Q: What chemical problem does this site on profilin, from Osteoglossocephalai, pose for a nanobody?

A: It mixes greasy and charged surface. Valine, isoleucine and tyrosine side chains lie among glutamates, lysines and an arginine, so a binder has to cover nonpolar patches while accommodating charges of both signs. All structures and binding outcomes here are computed predictions, not experimental measurements.

Q: The target sequence is: MNQFHNLINDCLIDTKHVESAAILVAKTATVTAASARFQVLPSQAQMFVDAFKNTTLTRERGFHFQDKAYACVRADRNSIYCKYATRGLIMVKTALYIIVATYNDSMYPSVCVEAVEKLAVYLKEKGK

The starting nanobody is: EVQLVESGGGLVQAGGFLRLSCELRGSIFSRYSMAWFRQAPGKEREFVAGMGDDGSYAEFVKGRFTISRDNAKSTVYLQMSSLKPEDTAIYFCARGGFPDDDYSEREFGYWGRGTQVTVSS

Backbone model:
């Protein structure tokens, strides 16, 4: 299990407010690590990268992922937050990576967002 | 660790005013909405005011309370005026995950310990 699997588990999943998570290499749109049973297809990984290329469009149109049409409630250079009813999808970009996380209806969105943003800060402090 | 520290509560006469403060520690203040909720004895906690991009208010405080934020101090304020005995409650500061929350209590995972406001007649 690589270093990113440990980060996903320790920083995200163990909070109990992140359902699924993945870390992607932003430049190549490749999945470096993902939580158990979270399968991110190559085309889906590219969609995460593309969402940051035109954040105005992402904010306006939302984001479709795994049969859910998420409404986008925030899209800026480094952070895209999306909601689907009581579930959500959080994307945060660092210099080299994109962290993707979901939360479900038994989880607090605020705790999920905080965990992802803190991990992003950690990676940025490491030059990544 | 994310911490919310309320202050400014106390005892005040009806018609008086108070200013509550809530400092956010251990997180980026300007990214998230902040909100005040209150809970009187024997009642459910209820939304009072929220501060995302703009202020939002419950109907029962219309025109009497003003929420504001100071990003440099990582602090949200609740300026309370024309206080009534029914405003007596513990006031809680809470932090949301989104800048445009609907201020449902369910959306808030971080809470302060609260500050008591008592309004005497």
């Amino acid at each position: 299990m690589n270093q990113f699997h440990n980060l996903i588990n320790d920083c995200l999943i163990d909070t109990k407010h992140v359902e699924s998570a993945a870390i992607l290499v932003a430049k190549t749109a490749t999945v470096t690590a993902a939580s158990a049973r979270f399968q991110v297809l190559p085309s889906q990984a590219q969609m995460f990268v593309d969402a940051f290329k035109n954040t105005t469009l992402t904010r306006e149109r939302g984001f479709h992922f795994q049969d859910k049409a998420y409404a986008c409630v925030r899209a800026d250079r480094n952070s895209i937050y999306c909601k689907y009813a009581t579930r959500g999808l959080i994307m945060v970009k660092t210099a080299l990576y994109i962290i993707v996380a979901t939360y479900n209806d038994s989880m607090y969105p605020s705790v999920c967002v905080e965990a992802v943003e803190k991990l992003a800060v950690y990676l940025k402090e490491k030059g990544k | 660790e994310v911490q919310l520290v309320e202050s400014g509560g106390g005892l005040v006469q009806a018609g008086g005013f108070l200013r509550l403060s809530c400092e956010l520690r251990g997180s980026i203040f300007s990214r998230y909405s902040m909100a005040w909720f209150r809970q009187a004895p024997g009642k459910e906690r209820e939304f009072v005011a929220g501060m995302g991009d703009d202020g939002s208010y419950a109907e029962f405080v219309k025109g009497r309370f003003t929420i504001s934020r100071d990003n440099a101090k990582s602090t949200v304020y609740l300026q309370m005026s024309s206080l009534k005995p029914e405003d007596t409650a513990i006031y809680f500061c809470a932090r949301g995950g989104f800048p445009d929350d609907d201020y449902s209590e369910r959306e808030f995972g971080y809470w302060g310990r609260g500050t008591q406001v008592t309004v005497s007649s």

How do they meet?

A: With each chain numbered sequentially, the binder's CDR3 loop lays Phe98 across the target's strands and the start of a helix. The target's helical Glu114 is surrounded by the binder's Val2, Ser27, Arg95 and Tyr110. In CDR1, Arg31 forms a salt bridge with the target's Glu117 but also approaches the like charge of its Arg74.

Q: How do glycine 97 to threonine and arginine 106 to leucine, both in CDR3, alter recognition of the target?

A: Predicted recognition worsens. Gly97 grazed the target's Tyr81, Ser110 and Val113, while Arg106 hydrogen-bonded to the backbone of its Asp105. Threonine adds bulk and leucine cannot make that bond, but the variant has no reliable placement, and neither substitution can be blamed alone.

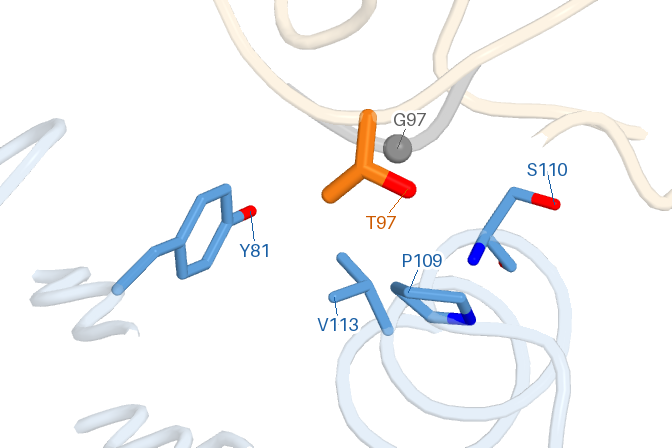
Glycine 97 to threonine near the target's Tyr81, Ser110 and Val113, with the old side chain gray, the new one orange and target residues blue. Throughout, dashed lines are the polar contacts of just the one model drawn; the text counts only contacts that most of the models share.

Q: Does the variant with phenylalanine 108 to tyrosine, in CDR3, outperform the running best?

A: No, it is predicted to underperform. The binder's Phe108 only brushed the target's Tyr108 and Ser110. The change adds just a hydroxyl, and with the new pose uncertain, the contacts do not explain the decline.

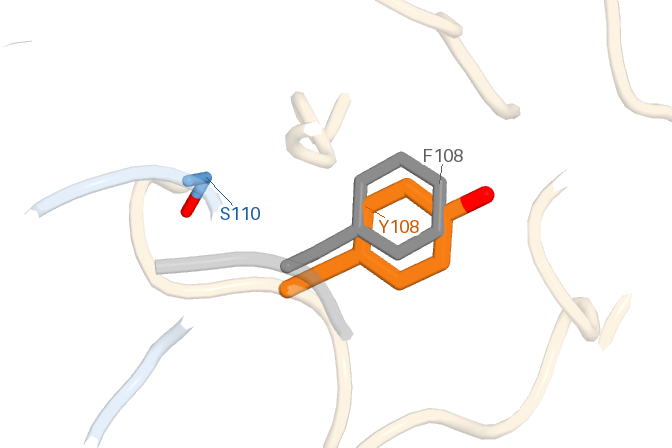
Phenylalanine 108 to tyrosine beside the target's Ser110.

Q: How would tyrosine 110 to valine change the binder's engagement?

A: It weakens predicted engagement. This CDR3 tyrosine rested against the target's Ser110, Val111 and Glu114. No dependable pose emerges, but a short, branched valine probably cannot cover the stretch of helix that a flat ring does.

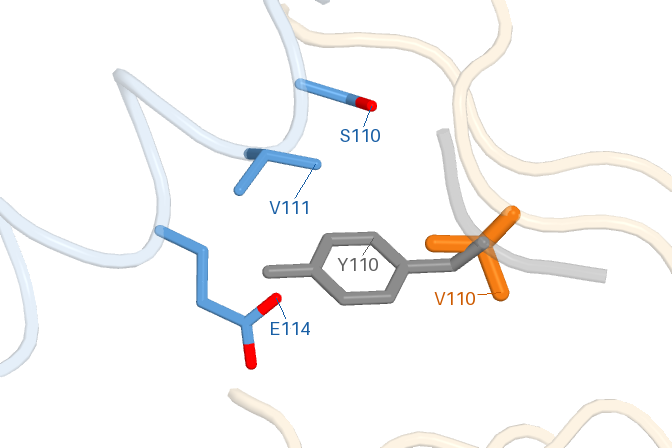
Tyrosine 110 to valine by the target's Ser110, Val111 and Glu114.

Q: What would you anticipate from glycine 109 to leucine, in CDR3?

A: A large decline in predicted binding. The backbone of Gly109 hydrogen-bonded to the target's Ser110, and the variant cannot be placed with confidence. Glycine permits close approach and unusual backbone angles, either of which a side chain might obstruct.

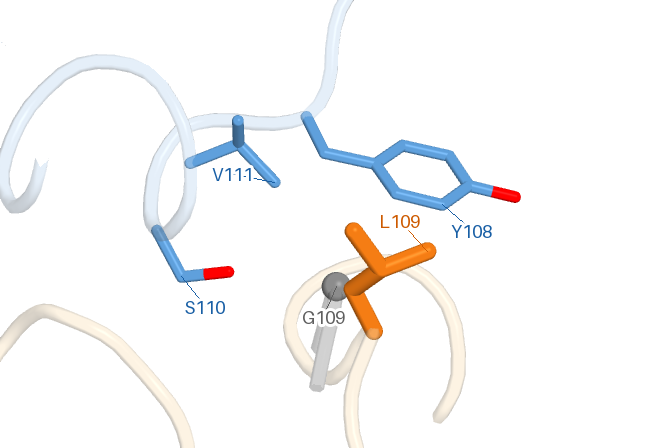
Glycine 109 to leucine near the target's Tyr108, Ser110 and Val111.

Q: How does combining phenylalanine 108 to leucine with glycine 109 to histidine affect recognition?

A: Recognition is predicted to worsen. The pair replaces a lightly touching ring and the glycine bonded to the target's Ser110, leaving the pose unresolved. Crowding at binder position 109 is plausible, although the two effects cannot be separated.

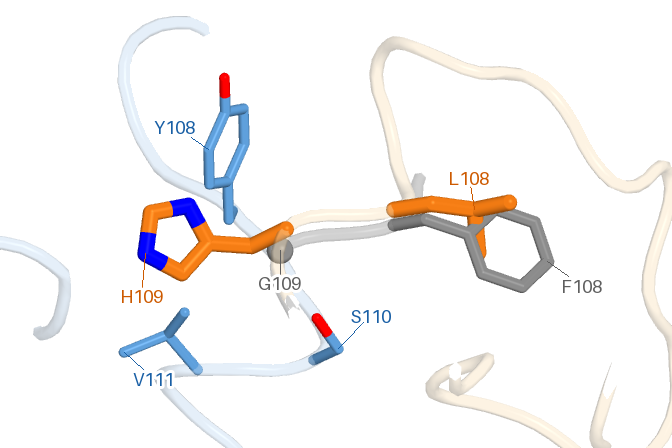
Glycine 109 to histidine and phenylalanine 108 to leucine, with the target's Tyr108, Ser110 and Val111.

Q: Does arginine 95 to lysine, in CDR3, outperform the running best?

A: Yes, it is predicted to outperform, and Lys95 is carried forward. Arginine lay against the target's Glu114, formed a salt bridge with it and hydrogen-bonded to the backbone of its Ser110. Lysine keeps only the salt bridge, while the binder's Glu107 gains contact with the target's Pro109. The slimmer cation may let the loop settle more comfortably.

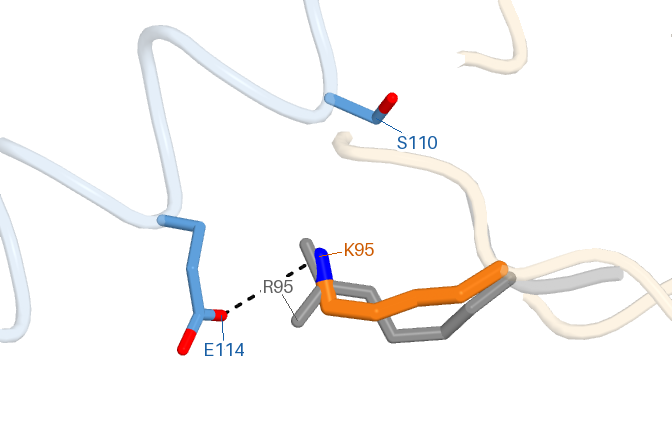
Arginine 95 to lysine with the target's Ser110 and Glu114.

Q: How would proline 99 to aspartate, also in CDR3, change engagement?

A: It strengthens predicted engagement, and the variant becomes the running best. Proline leaned on the target's Arg74, whereas aspartate meets its Val73 and forms a salt bridge with its Lys83. The binder's Asp102 now pairs with that lysine too, and Arg106 reaches the target's Thr86. Matching the positive charge seems to outweigh Phe98 losing contact with the target's Pro109.

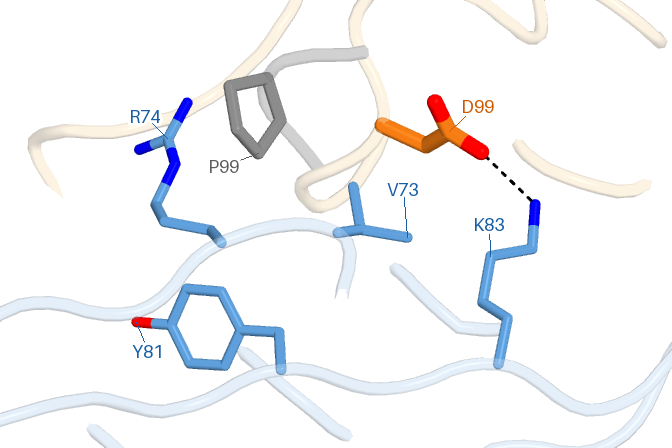
Proline 99 to aspartate among the target's Val73, Arg74, Tyr81 and Lys83.

Q: If you tried glycine 109 to isoleucine, what would you expect?

A: A steep decline in modelled binding, with no trustworthy pose. Isoleucine branches right beside the backbone, which probably hinders the close approach that let glycine bond to the target's Ser110.

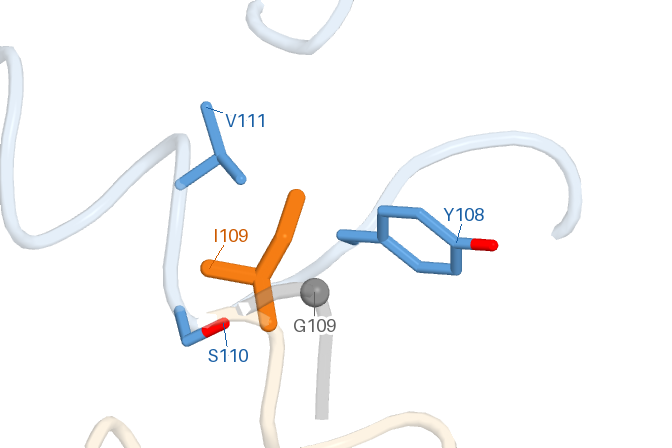
Glycine 109 to isoleucine near the target's Tyr108, Ser110 and Val111.

Q: How do glycine 97 to lysine and arginine 106 to asparagine alter recognition?

A: Predicted recognition worsens sharply. Gly97 skimmed the target's Ser110, and Arg106 touched its Thr86 and bonded to its Asp105 backbone. Lysine may be hard to fit, and asparagine has less reach, but the pose is too uncertain to say which matters.

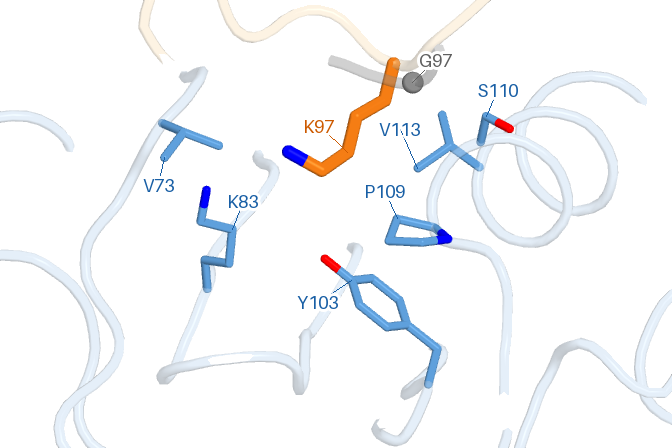
Glycine 97 to lysine with the target's Lys83, Pro109, Ser110 and Val113.

Q: Does a variant with glycine 26 to glutamine, in CDR1, and aspartate 99 to serine outperform the running best?

A: No, it is predicted to underperform badly. Gly26 only skirted the target's Glu114 and Lys118, and Gln26 makes a backbone hydrogen bond to that lysine. Neutral Ser99, however, gives up the salt bridge to the target's Lys83 and scarcely reaches its Val73. The lost charge is the likelier cause, though this pair does not isolate it.

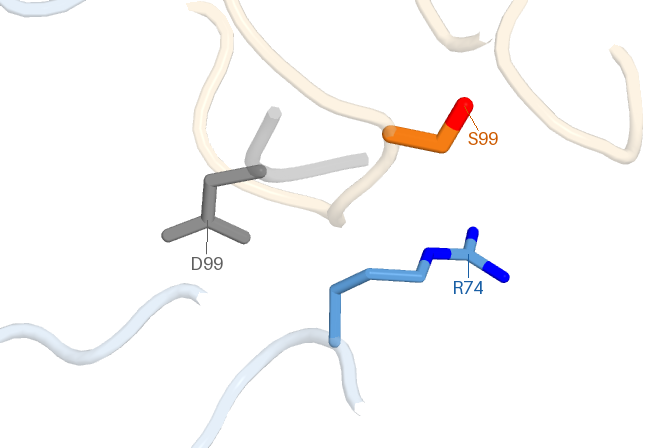
Aspartate 99 to serine near the target's Arg74, with the old binder overlaid on the new pose.

Q: How would glycine 109 to serine change engagement?

A: It greatly weakens predicted engagement, and no convincing placement is found. Since even a small polar side chain fares poorly, the backbone bond to the target's Ser110 probably depends on glycine's compactness or flexibility.

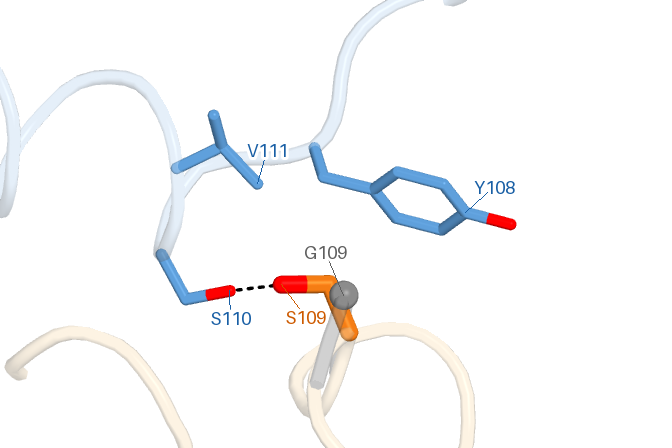
Glycine 109 to serine near the target's Tyr108, Ser110 and Val111.

Q: What would you anticipate from tyrosine 32 to arginine, in CDR1, together with arginine 106 to tyrosine?

A: A predicted improvement, and both are kept. Tyr32 had no stable contact by this stage, and Arg32 sits near the target's Arg74, normally an unfavorable pairing. Meanwhile the binder's Arg31 leaves that arginine, shedding both a repulsion and a backbone hydrogen bond.

Tyr106 trades arginine's contacts with the target's Thr86 and Asp105 for a light touch on its Tyr108 and Pro109. The binder's Phe98 regains that proline, while Asp99 lies less snugly against the target's Lys83. These mixed changes do not clearly explain the gain or credit either substitution.

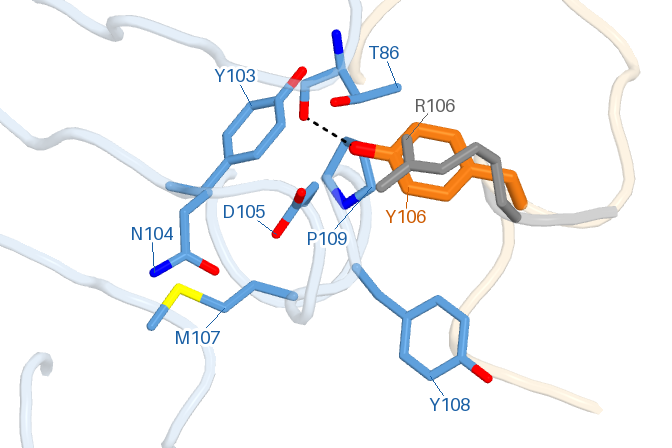
Arginine 106 to tyrosine with the target's Thr86, Asp105, Tyr108 and Pro109.

Q: How does returning aspartate 99 to proline alter recognition?

A: Predicted recognition worsens greatly. Proline goes back to the target's Arg74, and the salt bridges from binder positions 99 and 102 to its Lys83 both vanish. In CDR1, Arg31 crowds the target's Arg74 again, and Ile28 loses contacts with its Glu114 and Lys118. The aspartate appears to steady the interface well beyond its own position.

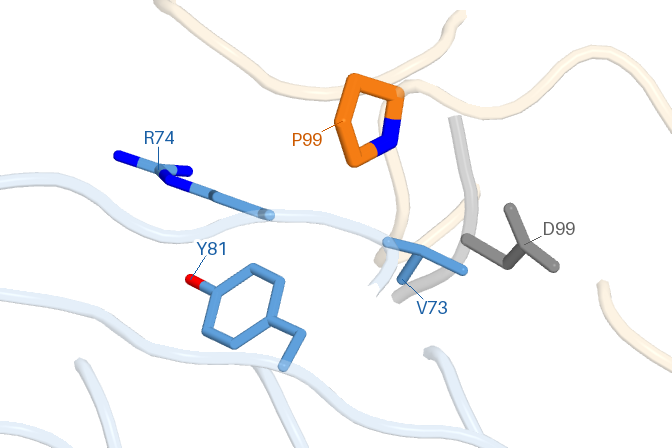
Aspartate 99 to proline by the target's Val73, Arg74 and Tyr81, with the old binder overlaid on the new pose.

Q: Does tyrosine 110 to phenylalanine outperform the running best?

A: No, they are predicted to perform alike, and tyrosine stays. Phenylalanine covers the same target residues, Ser110, Val111 and Glu114. Taken with the valine result, this suggests that the ring matters and the hydroxyl is dispensable.

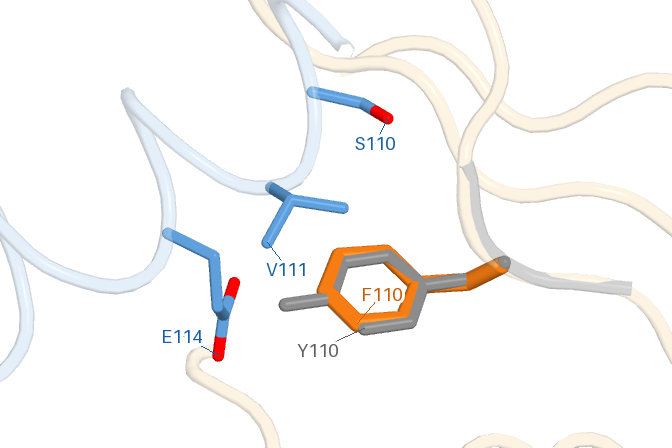
Tyrosine 110 to phenylalanine against the target's Ser110, Val111 and Glu114.

Q: How would isoleucine 28 to phenylalanine, in CDR1, change engagement?

A: It markedly weakens predicted engagement. Both residues make a backbone hydrogen bond to the target's Glu114 and touch its Lys118, but the ring contacts its Val121 in place of Glu117. The binder's Gly26 also loses its backbone bond to that lysine. The larger side chain may displace CDR1, at a cost that moving Arg32 away from the target's Arg74 does not repay.

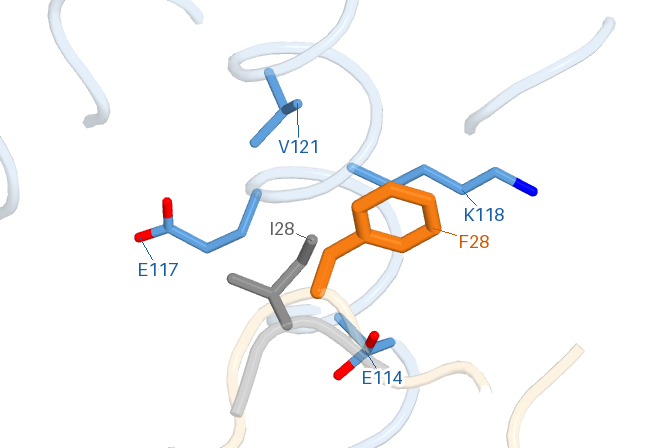
Isoleucine 28 to phenylalanine along the target's Glu114, Glu117, Lys118 and Val121.

Q: If you changed lysine 95 to arginine again, what would you expect?

A: A large predicted decline. Arg95 makes no salt bridge with the target's Glu114 this time and only grazes its Ser110. The binder's Arg32 takes over that glutamate, while Ile28 loses its hold on the target's Glu114 and Lys118. The charge at position 95 is unchanged, so side-chain shape probably accounts for the preference.

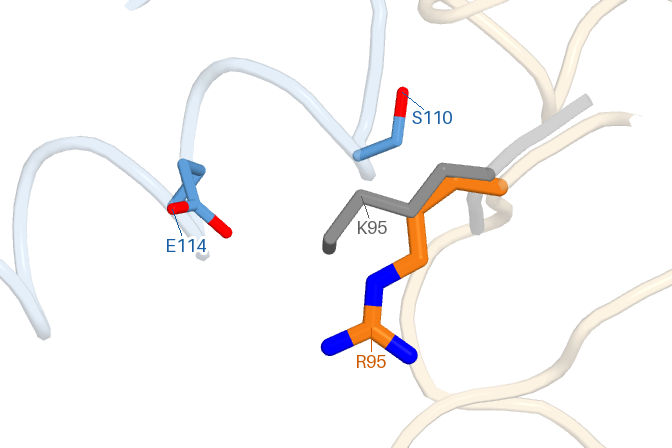
Lysine 95 to arginine with the target's Ser110 and Glu114.

Q: How do glycine 97 to phenylalanine and tyrosine 110 to glycine alter recognition?

A: Modelled recognition becomes far worse. Where Gly97 hardly met the target, Phe97 presses against its Tyr81, Ser110, Val113 and Glu114. Gly110 retains only a faint touch on that glutamate in place of the tyrosine's broad coverage. The binder shifts, with Val2 and Ser27 leaving the target's Glu114 and Gly26 leaving its Lys118. A ring added in one place apparently does not replace one removed from another, though either substitution could drive the shift.

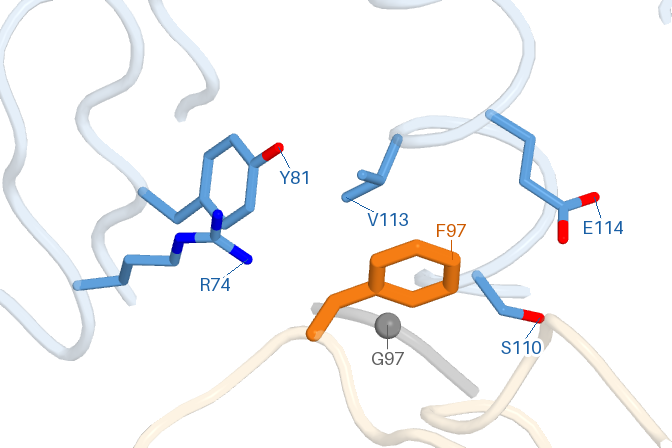
Glycine 97 to phenylalanine among the target's Tyr81, Ser110, Val113 and Glu114.

Q: Which design is best overall?

A: The one combining tyrosine 32 to arginine, arginine 95 to lysine, proline 99 to aspartate and arginine 106 to tyrosine. It is predicted to bind far better than the start, with moderate confidence in its interface.

Its sequence is: EVQLVESGGGLVQAGGFLRLSCELRGSIFSRRSMAWFRQAPGKEREFVAGMGDDGSYAEFVKGRFTISRDNAKSTVYLQMSSLKPEDTAIYFCAKGGFDDDDYSEYEFGYWGRGTQVTVSS

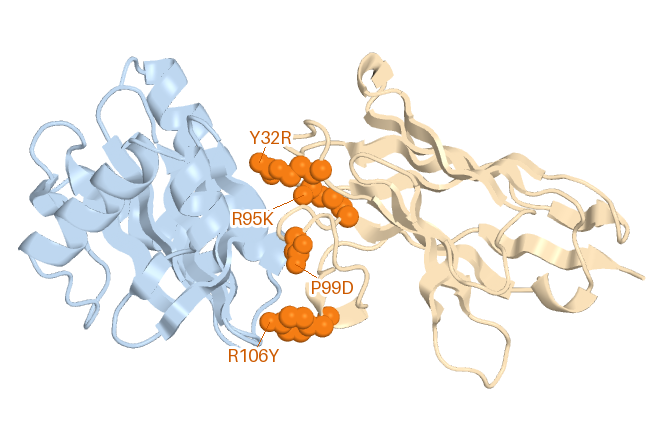
The whole final complex, with the target pale blue, the binder pale orange and side chains that differ from the start as orange spheres.

Q: What does this target want from a binder?

A: The predictions favor matched charges around an aromatic core. The binder's Phe98, never varied, covers a patch including the target's Val73, Tyr81, Ile90, Tyr103 and Val113. The target's Lys83 suits acidic partners, chiefly Asp99, joined by the binder's Asp102 and Glu107. Its Glu114 suits lysine at binder position 95, with hydrogen bonds from Ser27 and the Ile28 backbone. Along the same helix, the predictions favor tyrosine or phenylalanine at binder position 110 and glycine at 109.

They argue against adding a side chain at 109, shrinking the ring at 110, removing the charge at 99, or placing arginine at 95 or phenylalanine at 28. Enlarging Gly97 also looks risky, although it was only tried alongside other substitutions.